Side chains at the interface of a minibinder and a lyase-related protein

The surface covered by this binder combined a short stretch of helix, neighbouring loops and the exposed side of several strands, with both nonpolar and polar side chains on offer. It belonged to a putative enzyme related to lactoylglutathione lyase, from Pseudomonadota. All structures and binding effects described here were computed rather than measured.

Target sequence: MSNHNKNGAVVFVKYLERCVAFYRHTMALAVTHEEAGLVVLESDTMQLVMHAIPPSIAGTFEITDPPQPREDASVKLFFYVDDFAAARSTAAEYGGRVQAADKEWAWRGFRACDGVDPEGNVVQIRRIEY

Starting binder, 66 residues: QTLREQLSELSAAEIDKAFKANVKDYKAQVAERPDKAAELKREFKRKRMVYIFKYVSAELYERRNQ

The two are predicted to dock like this:
Amino acid sequence: MSNHNKNGAVVFVKYLERCVAFYRHTMALAVTHEEAGLVVLESDTMQLVMHAIPPSIAGTFEITDPPQPREDASVKLFFYVDDFAAARSTAAEYGGRVQAADKEWAWRGFRACDGVDPEGNVVQIRRIEY
Amino acid sequence: QTLREQLSELSAAEIDKAFKANVKDYKAQVAERPDKAAELKREFKRKRMVYIFKYVSAELYERRNQ
């Protein structure tokens, strides 16, 4: 049985290398596969497949700096991280953002804070709250 | 015929060509009806997601069945 048999998501991105760097470093994922236009990132518990949007389609829209949140999407991915301050610093370094600590909330044994990736996809970081 | 149905049997290359034609059609529609530009843009964005989904599905299938 392959160790790639885990739950996950497929995310479509305009700037593949930039988004891969964001998720790799901010969410502590490992690159486990690369091919043209597609990168797989993994942790022990999940798989994130990042696929490039073809250039003809990608050329019809722009990503702003800072990115505008895509709040009309019906999906928000979440990732467990060890340290929110480190994740905030790393997210900013790699073109995204995690909201400030006053936007954190706790529920069902975890603490959470929303953010955006470099293209405005809304994401959430979590940690176990003891 | 929905856009999803129209694209379902096309190769990734054919989907890319269809998208380029769709951009041309969108621009013509906006030029003809600038008073509907906001509505036309929302429809264009909605269709664009279908093109992305169908392109990526076709492209992955093609890579795995070569």

The binder met the target through its second and third helices. Each candidate was made from the best design so far, called the baseline, and its mutations were carried forward only if it ranked higher.

1. F19A removed an aromatic ring in the binder's second helix that lay against the target's Ser56, Ile57 and Thr60. Against the baseline, it likely lost on binding. No reliable bound arrangement emerged, so its contacts could not be read, but a methyl group was presumably too small to cover this part of the target's helix.

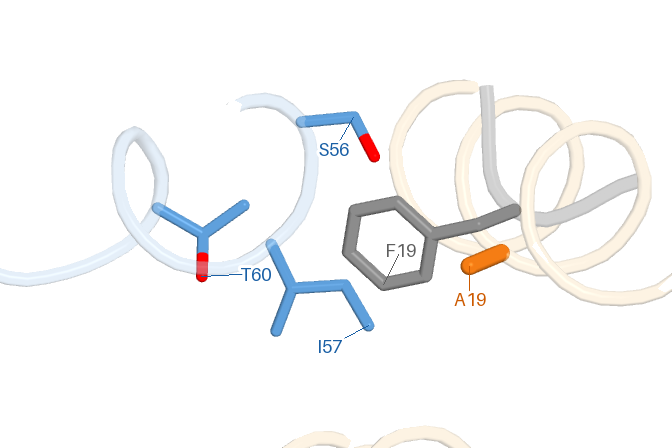
F19A beside target Ser56, Ile57 and Thr60, with the old side chain in gray, the new one in orange and target residues in blue. In every panel, a dashed line is a polar contact in that particular model; the discussion ignores those that don't recur across predictions.

2. F53H changed a ring in the binder's third helix that rested on target Phe12. This form was predicted to grip the target far more tightly, and it became the baseline. His53 rested on the same Phe12, so the contacts alone did not explain the gain. A smaller, more polar ring may have suited a partly exposed position.

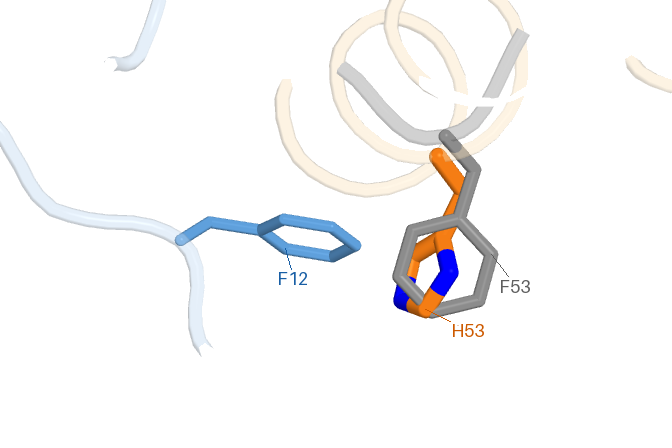
F53H next to target Phe12.

3. V23G deleted a second-helix side chain that only grazed target Thr60. Bearing this mutation, the binder was expected to bind less strongly, and valine stayed. Gly23 made no lasting contact with the target. Glycine makes a backbone more flexible and offers little to pack against, so it probably loosened the helix carrying the binder's Phe19.

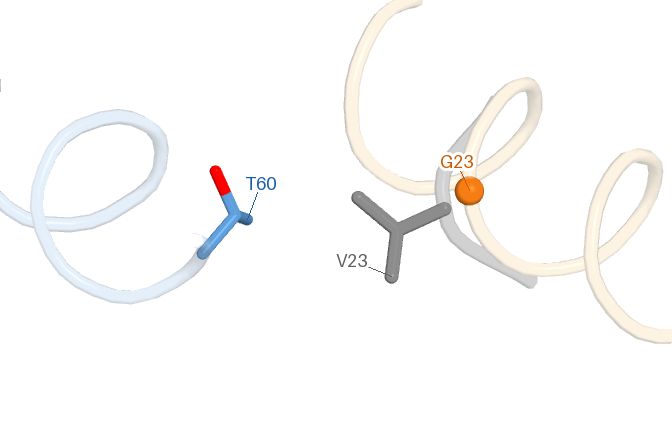
V23G near target Thr60.

4. R63Y replaced an arginine near the end of the third helix that lay along target Glu35, formed a salt bridge with it and hydrogen-bonded to the backbone of target Ala36. The modelled interaction was strongly disfavoured, and the baseline stood. Tyr63 merely brushed Glu35. Binder Lys20 also lost contact with target Ser56, and binder Glu59 its hydrogen bond to target His51. The likeliest cause was that a neutral ring could not replace the charge pair.

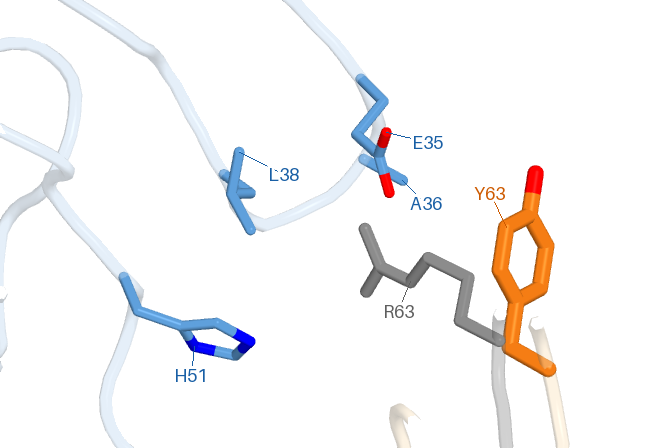
R63Y with target Glu35, Ala36, Leu38 and His51.

5. D16T+I52W altered both contacting helices. Binder Asp16, in the second, had hydrogen-bonded to target Ser56, while Ile52, in the third, had nestled among target Phe12, Ile53 and Ile57. The pair likely lost heavily to the baseline on binding, and the candidate could not be placed on the target with confidence. Tryptophan may have crowded the nonpolar patch, or threonine may have missed the hydrogen bond, but the two effects could not be separated.

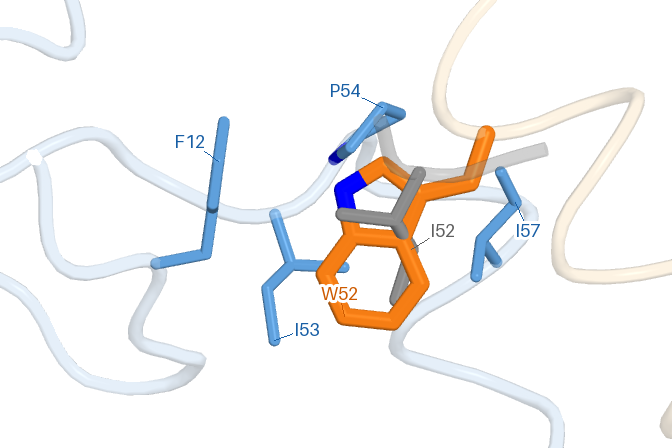
I52W among target Phe12, Ile53, Pro54 and Ile57.

6. I52F+R63N exchanged that same isoleucine for a ring and shortened the residue that reached target Glu35 and Ala36. This form was computed to hold the target far less tightly and was dropped. Again there was no dependable bound structure. Asparagine lacks arginine's charge and length, and phenylalanine is bulkier than isoleucine, so either or both could have been responsible.

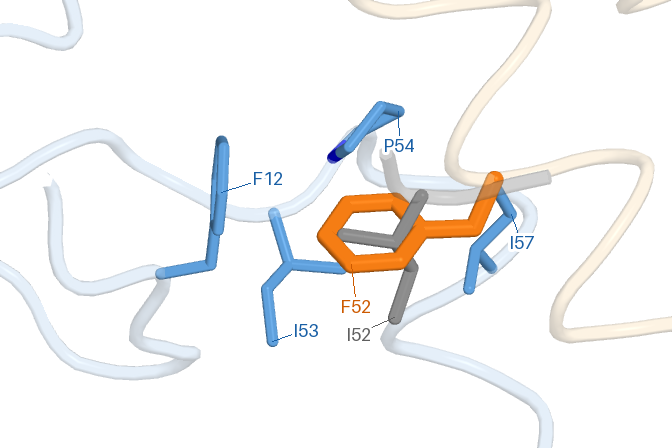
I52F among target Phe12, Ile53, Pro54 and Ile57.

7. F19I put a branched aliphatic side chain in place of the ring covering target Ser56, Ile57 and Thr60. With it, the binder was predicted to bind less strongly, so Phe19 remained. Ile19 still met Ser56 and Ile57 but no longer Thr60. Binder Val23 and Leu60 gained contact with target Thr60 and Leu38, respectively, yet the hydrogen bonds from binder Arg48 to Thr60 and from binder Glu59 to target His51 disappeared. Together with F19A, this suggested that the site needed the reach of a ring as well as nonpolar character.

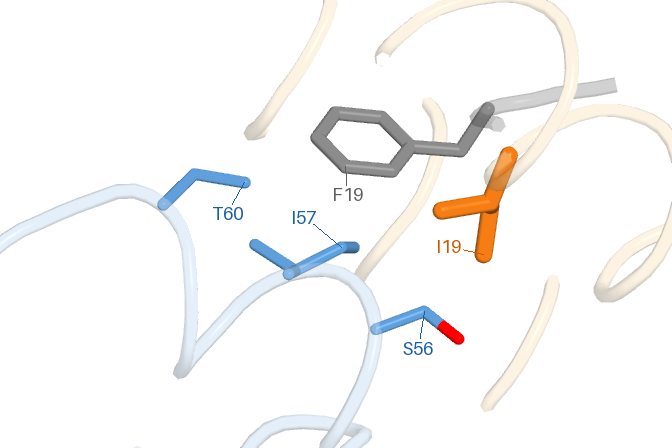
F19I beside target Ser56, Ile57 and Thr60.

8. H53W enlarged the binder's ring lying on target Phe12. Under this variant, the predicted interaction was disfavoured, and histidine was kept. Trp53 still lay on Phe12, but its extra surface found no further partner and may simply have been awkward to accommodate.

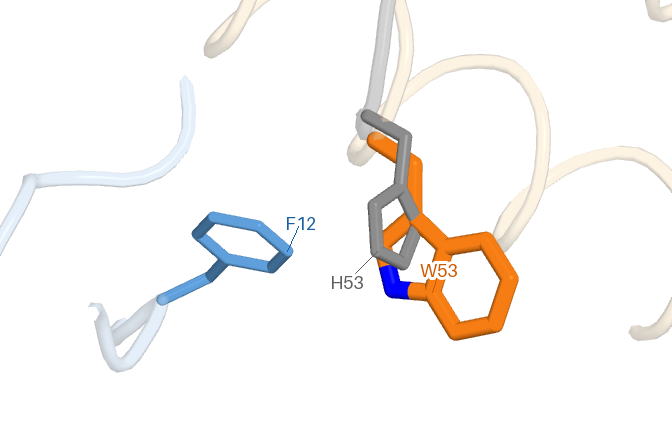
H53W next to target Phe12.

9. H53Y offered target Phe12 a phenol in place of histidine's imidazole. Compared with the baseline, it likely lost on binding. Tyr53 preserved the contact, leaving no obvious explanation. Apparently a polar group on a larger ring did not reproduce what histidine supplied.

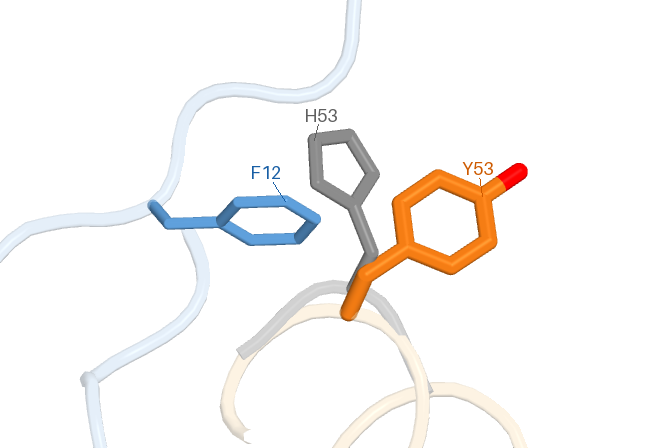
H53Y next to target Phe12.

10. H53L swapped the ring facing target Phe12 for an aliphatic side chain. The H53L form was expected to grip less tightly and was set aside. Leu53 also met Phe12, although binder Lys20 parted from target Ser56 and binder Glu59 lost its hydrogen bond to target His51. Since leucine is fairly compact, excess bulk was unlikely to be the whole story, and histidine's mix of small size, flatness and polarity seemed to matter.

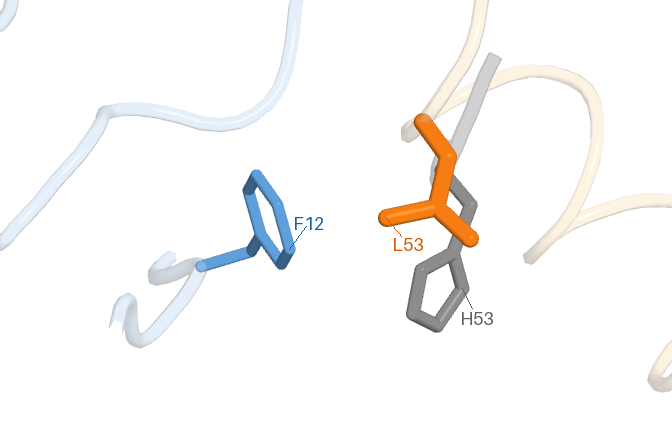
H53L next to target Phe12.

11. Y55S trimmed a third-helix tyrosine that leaned on target Pro54. Bearing serine, the binder was modelled as binding more strongly, and Y55S joined F53H in the baseline. Ser55 only skimmed Pro54, while binder Val56 now settled against it. The gain came despite losing the links from binder Lys20 and Glu59 to target Ser56 and His51. Removing the large ring may have let the helix sit more snugly against the target's loop.

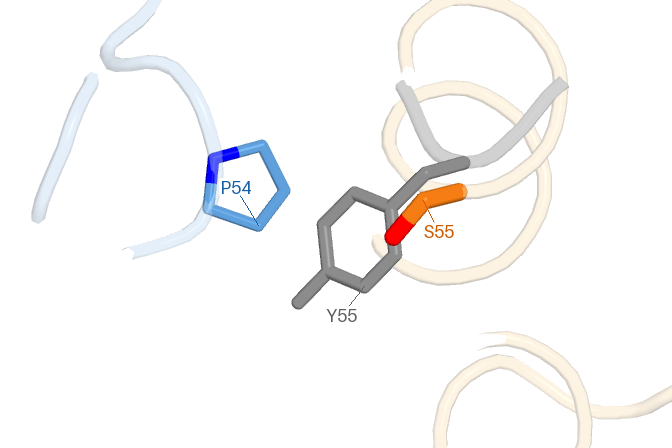
Y55S beside target Pro54.

12. K54P replaced a binder lysine that had no persistent contact with the target. Interaction was predicted to be strongly disfavoured, and the lysine stayed. The new proline made no persistent contact either. Proline lacks the backbone hydrogen needed for helical hydrogen bonding, so it probably distorted the third helix, which carried most of the interface.

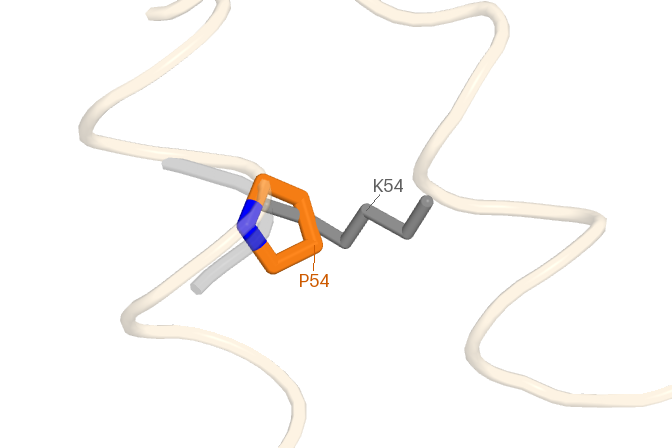
K54P, with no target residue close enough to be drawn.

13. R48L+H53E changed two third-helix residues. Binder Arg48 had lain against target Ile57 and Phe61 and hydrogen-bonded to both the side chain and backbone of target Thr60, while His53 had rested on target Phe12. Against the baseline, the pair likely lost on binding by a wide margin. Leu48 made only glancing contacts with those former partners, Glu53 remained on Phe12, and binder Met49 reached Phe12 too. The missing hydrogen bonds and a negative charge beside an aromatic ring were both plausible costs, and this candidate did not distinguish them.

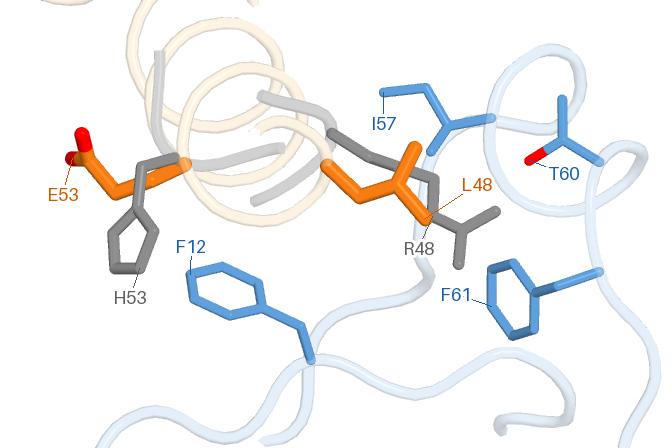
R48L+H53E with target Phe12, Ile57, Thr60 and Phe61.

14. R48W changed only the arginine spanning target Ile57, Thr60 and Phe61. This form was computed to grip much less tightly and was discarded. Trp48 kept the packing against Ile57 and Phe61, and binder Met49 again met target Phe12, but the hydrogen bonds to Thr60 were gone. Nonpolar contact seemed unable to compensate for them, a reading that also fitted the leucine in the previous candidate.

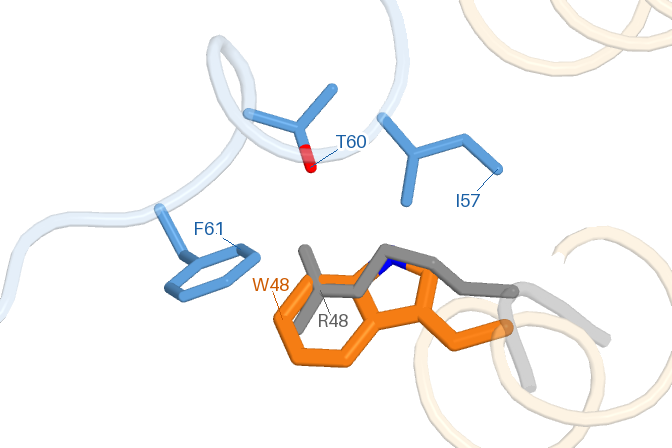
R48W with target Ile57, Thr60 and Phe61.

15. E32A+E59I removed two negative charges from the binder. Glu32, in the second helix, had no stable target contact, and Glu59, in the third, by now only grazed target His51. With both mutations, the binder was predicted to bind more strongly, and both entered the baseline. Ala32 made no stable contact and Ile59 just brushed target Pro54, so the contacts explained little. Alanine's preference for helices or reduced repulsion from acidic target residues may have helped, but neither mutation was tested alone.

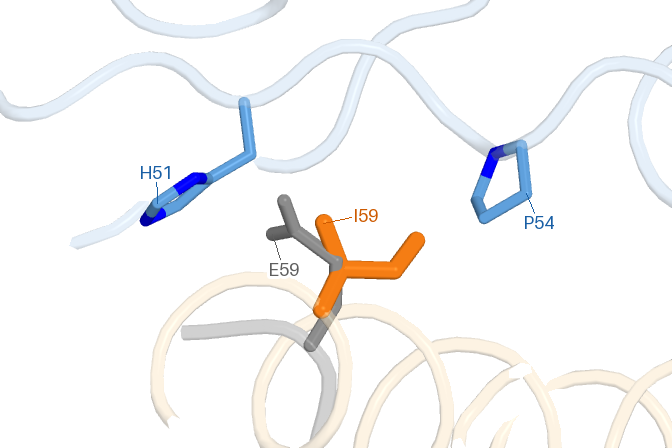
E59I near target His51 and Pro54.

16. H53F returned the binder position resting on target Phe12 to its starting residue. Under this variant, the computed interaction was disfavoured, and histidine remained. Phe53 made the same contact, so the preference for histidine, perhaps for its small polar ring, had persisted through the intervening mutations.

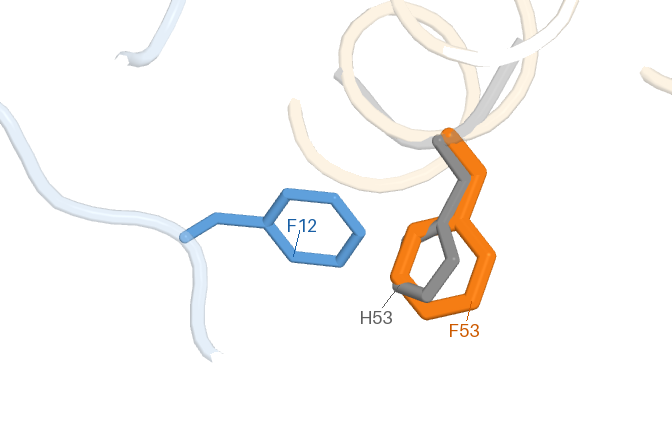
H53F next to target Phe12.

The best design overall was candidate 15, carrying E32A+F53H+Y55S+E59I. It ranked far above the start in predicted binding, and its interface was modelled with confidence.

Final binder: QTLREQLSELSAAEIDKAFKANVKDYKAQVAARPDKAAELKREFKRKRMVYIHKSVSAILYERRNQ

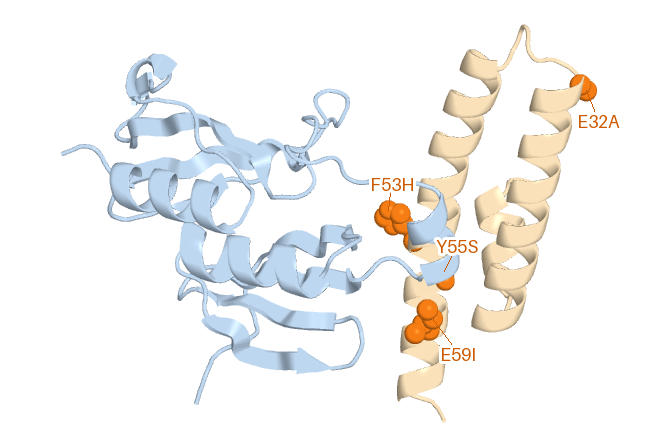
The whole final complex, with the target in pale blue, the binder in pale orange and the side chains that differ from the start as orange spheres.

The predictions favoured a nonpolar centre flanked by polar anchors. In the centre, binder Phe19 covered target Ser56, Ile57 and Thr60, while binder Ile52 and Val56 packed around target Phe12. Histidine was preferred at binder position 53 over phenylalanine, tyrosine, tryptophan and leucine, although all touched Phe12. The anchors were long, positively charged hydrogen-bond donors: binder Arg48 for target Thr60, and binder Arg63 for target Glu35 and Ala36. The binder's Asp16, Phe44, Leu60 and Arg64 completed the interface, though, like Ile52 and Val56, none was varied alone.

The predictions also favoured a small serine at binder position 55 and, as a pair, alanine at 32 and isoleucine at 59. They argued against shrinking Phe19, replacing either anchoring arginine, or putting glycine at 23 or proline at 54 within the helices. Aromatic rings at binder position 52 were suspect too, although they appeared only alongside other mutations.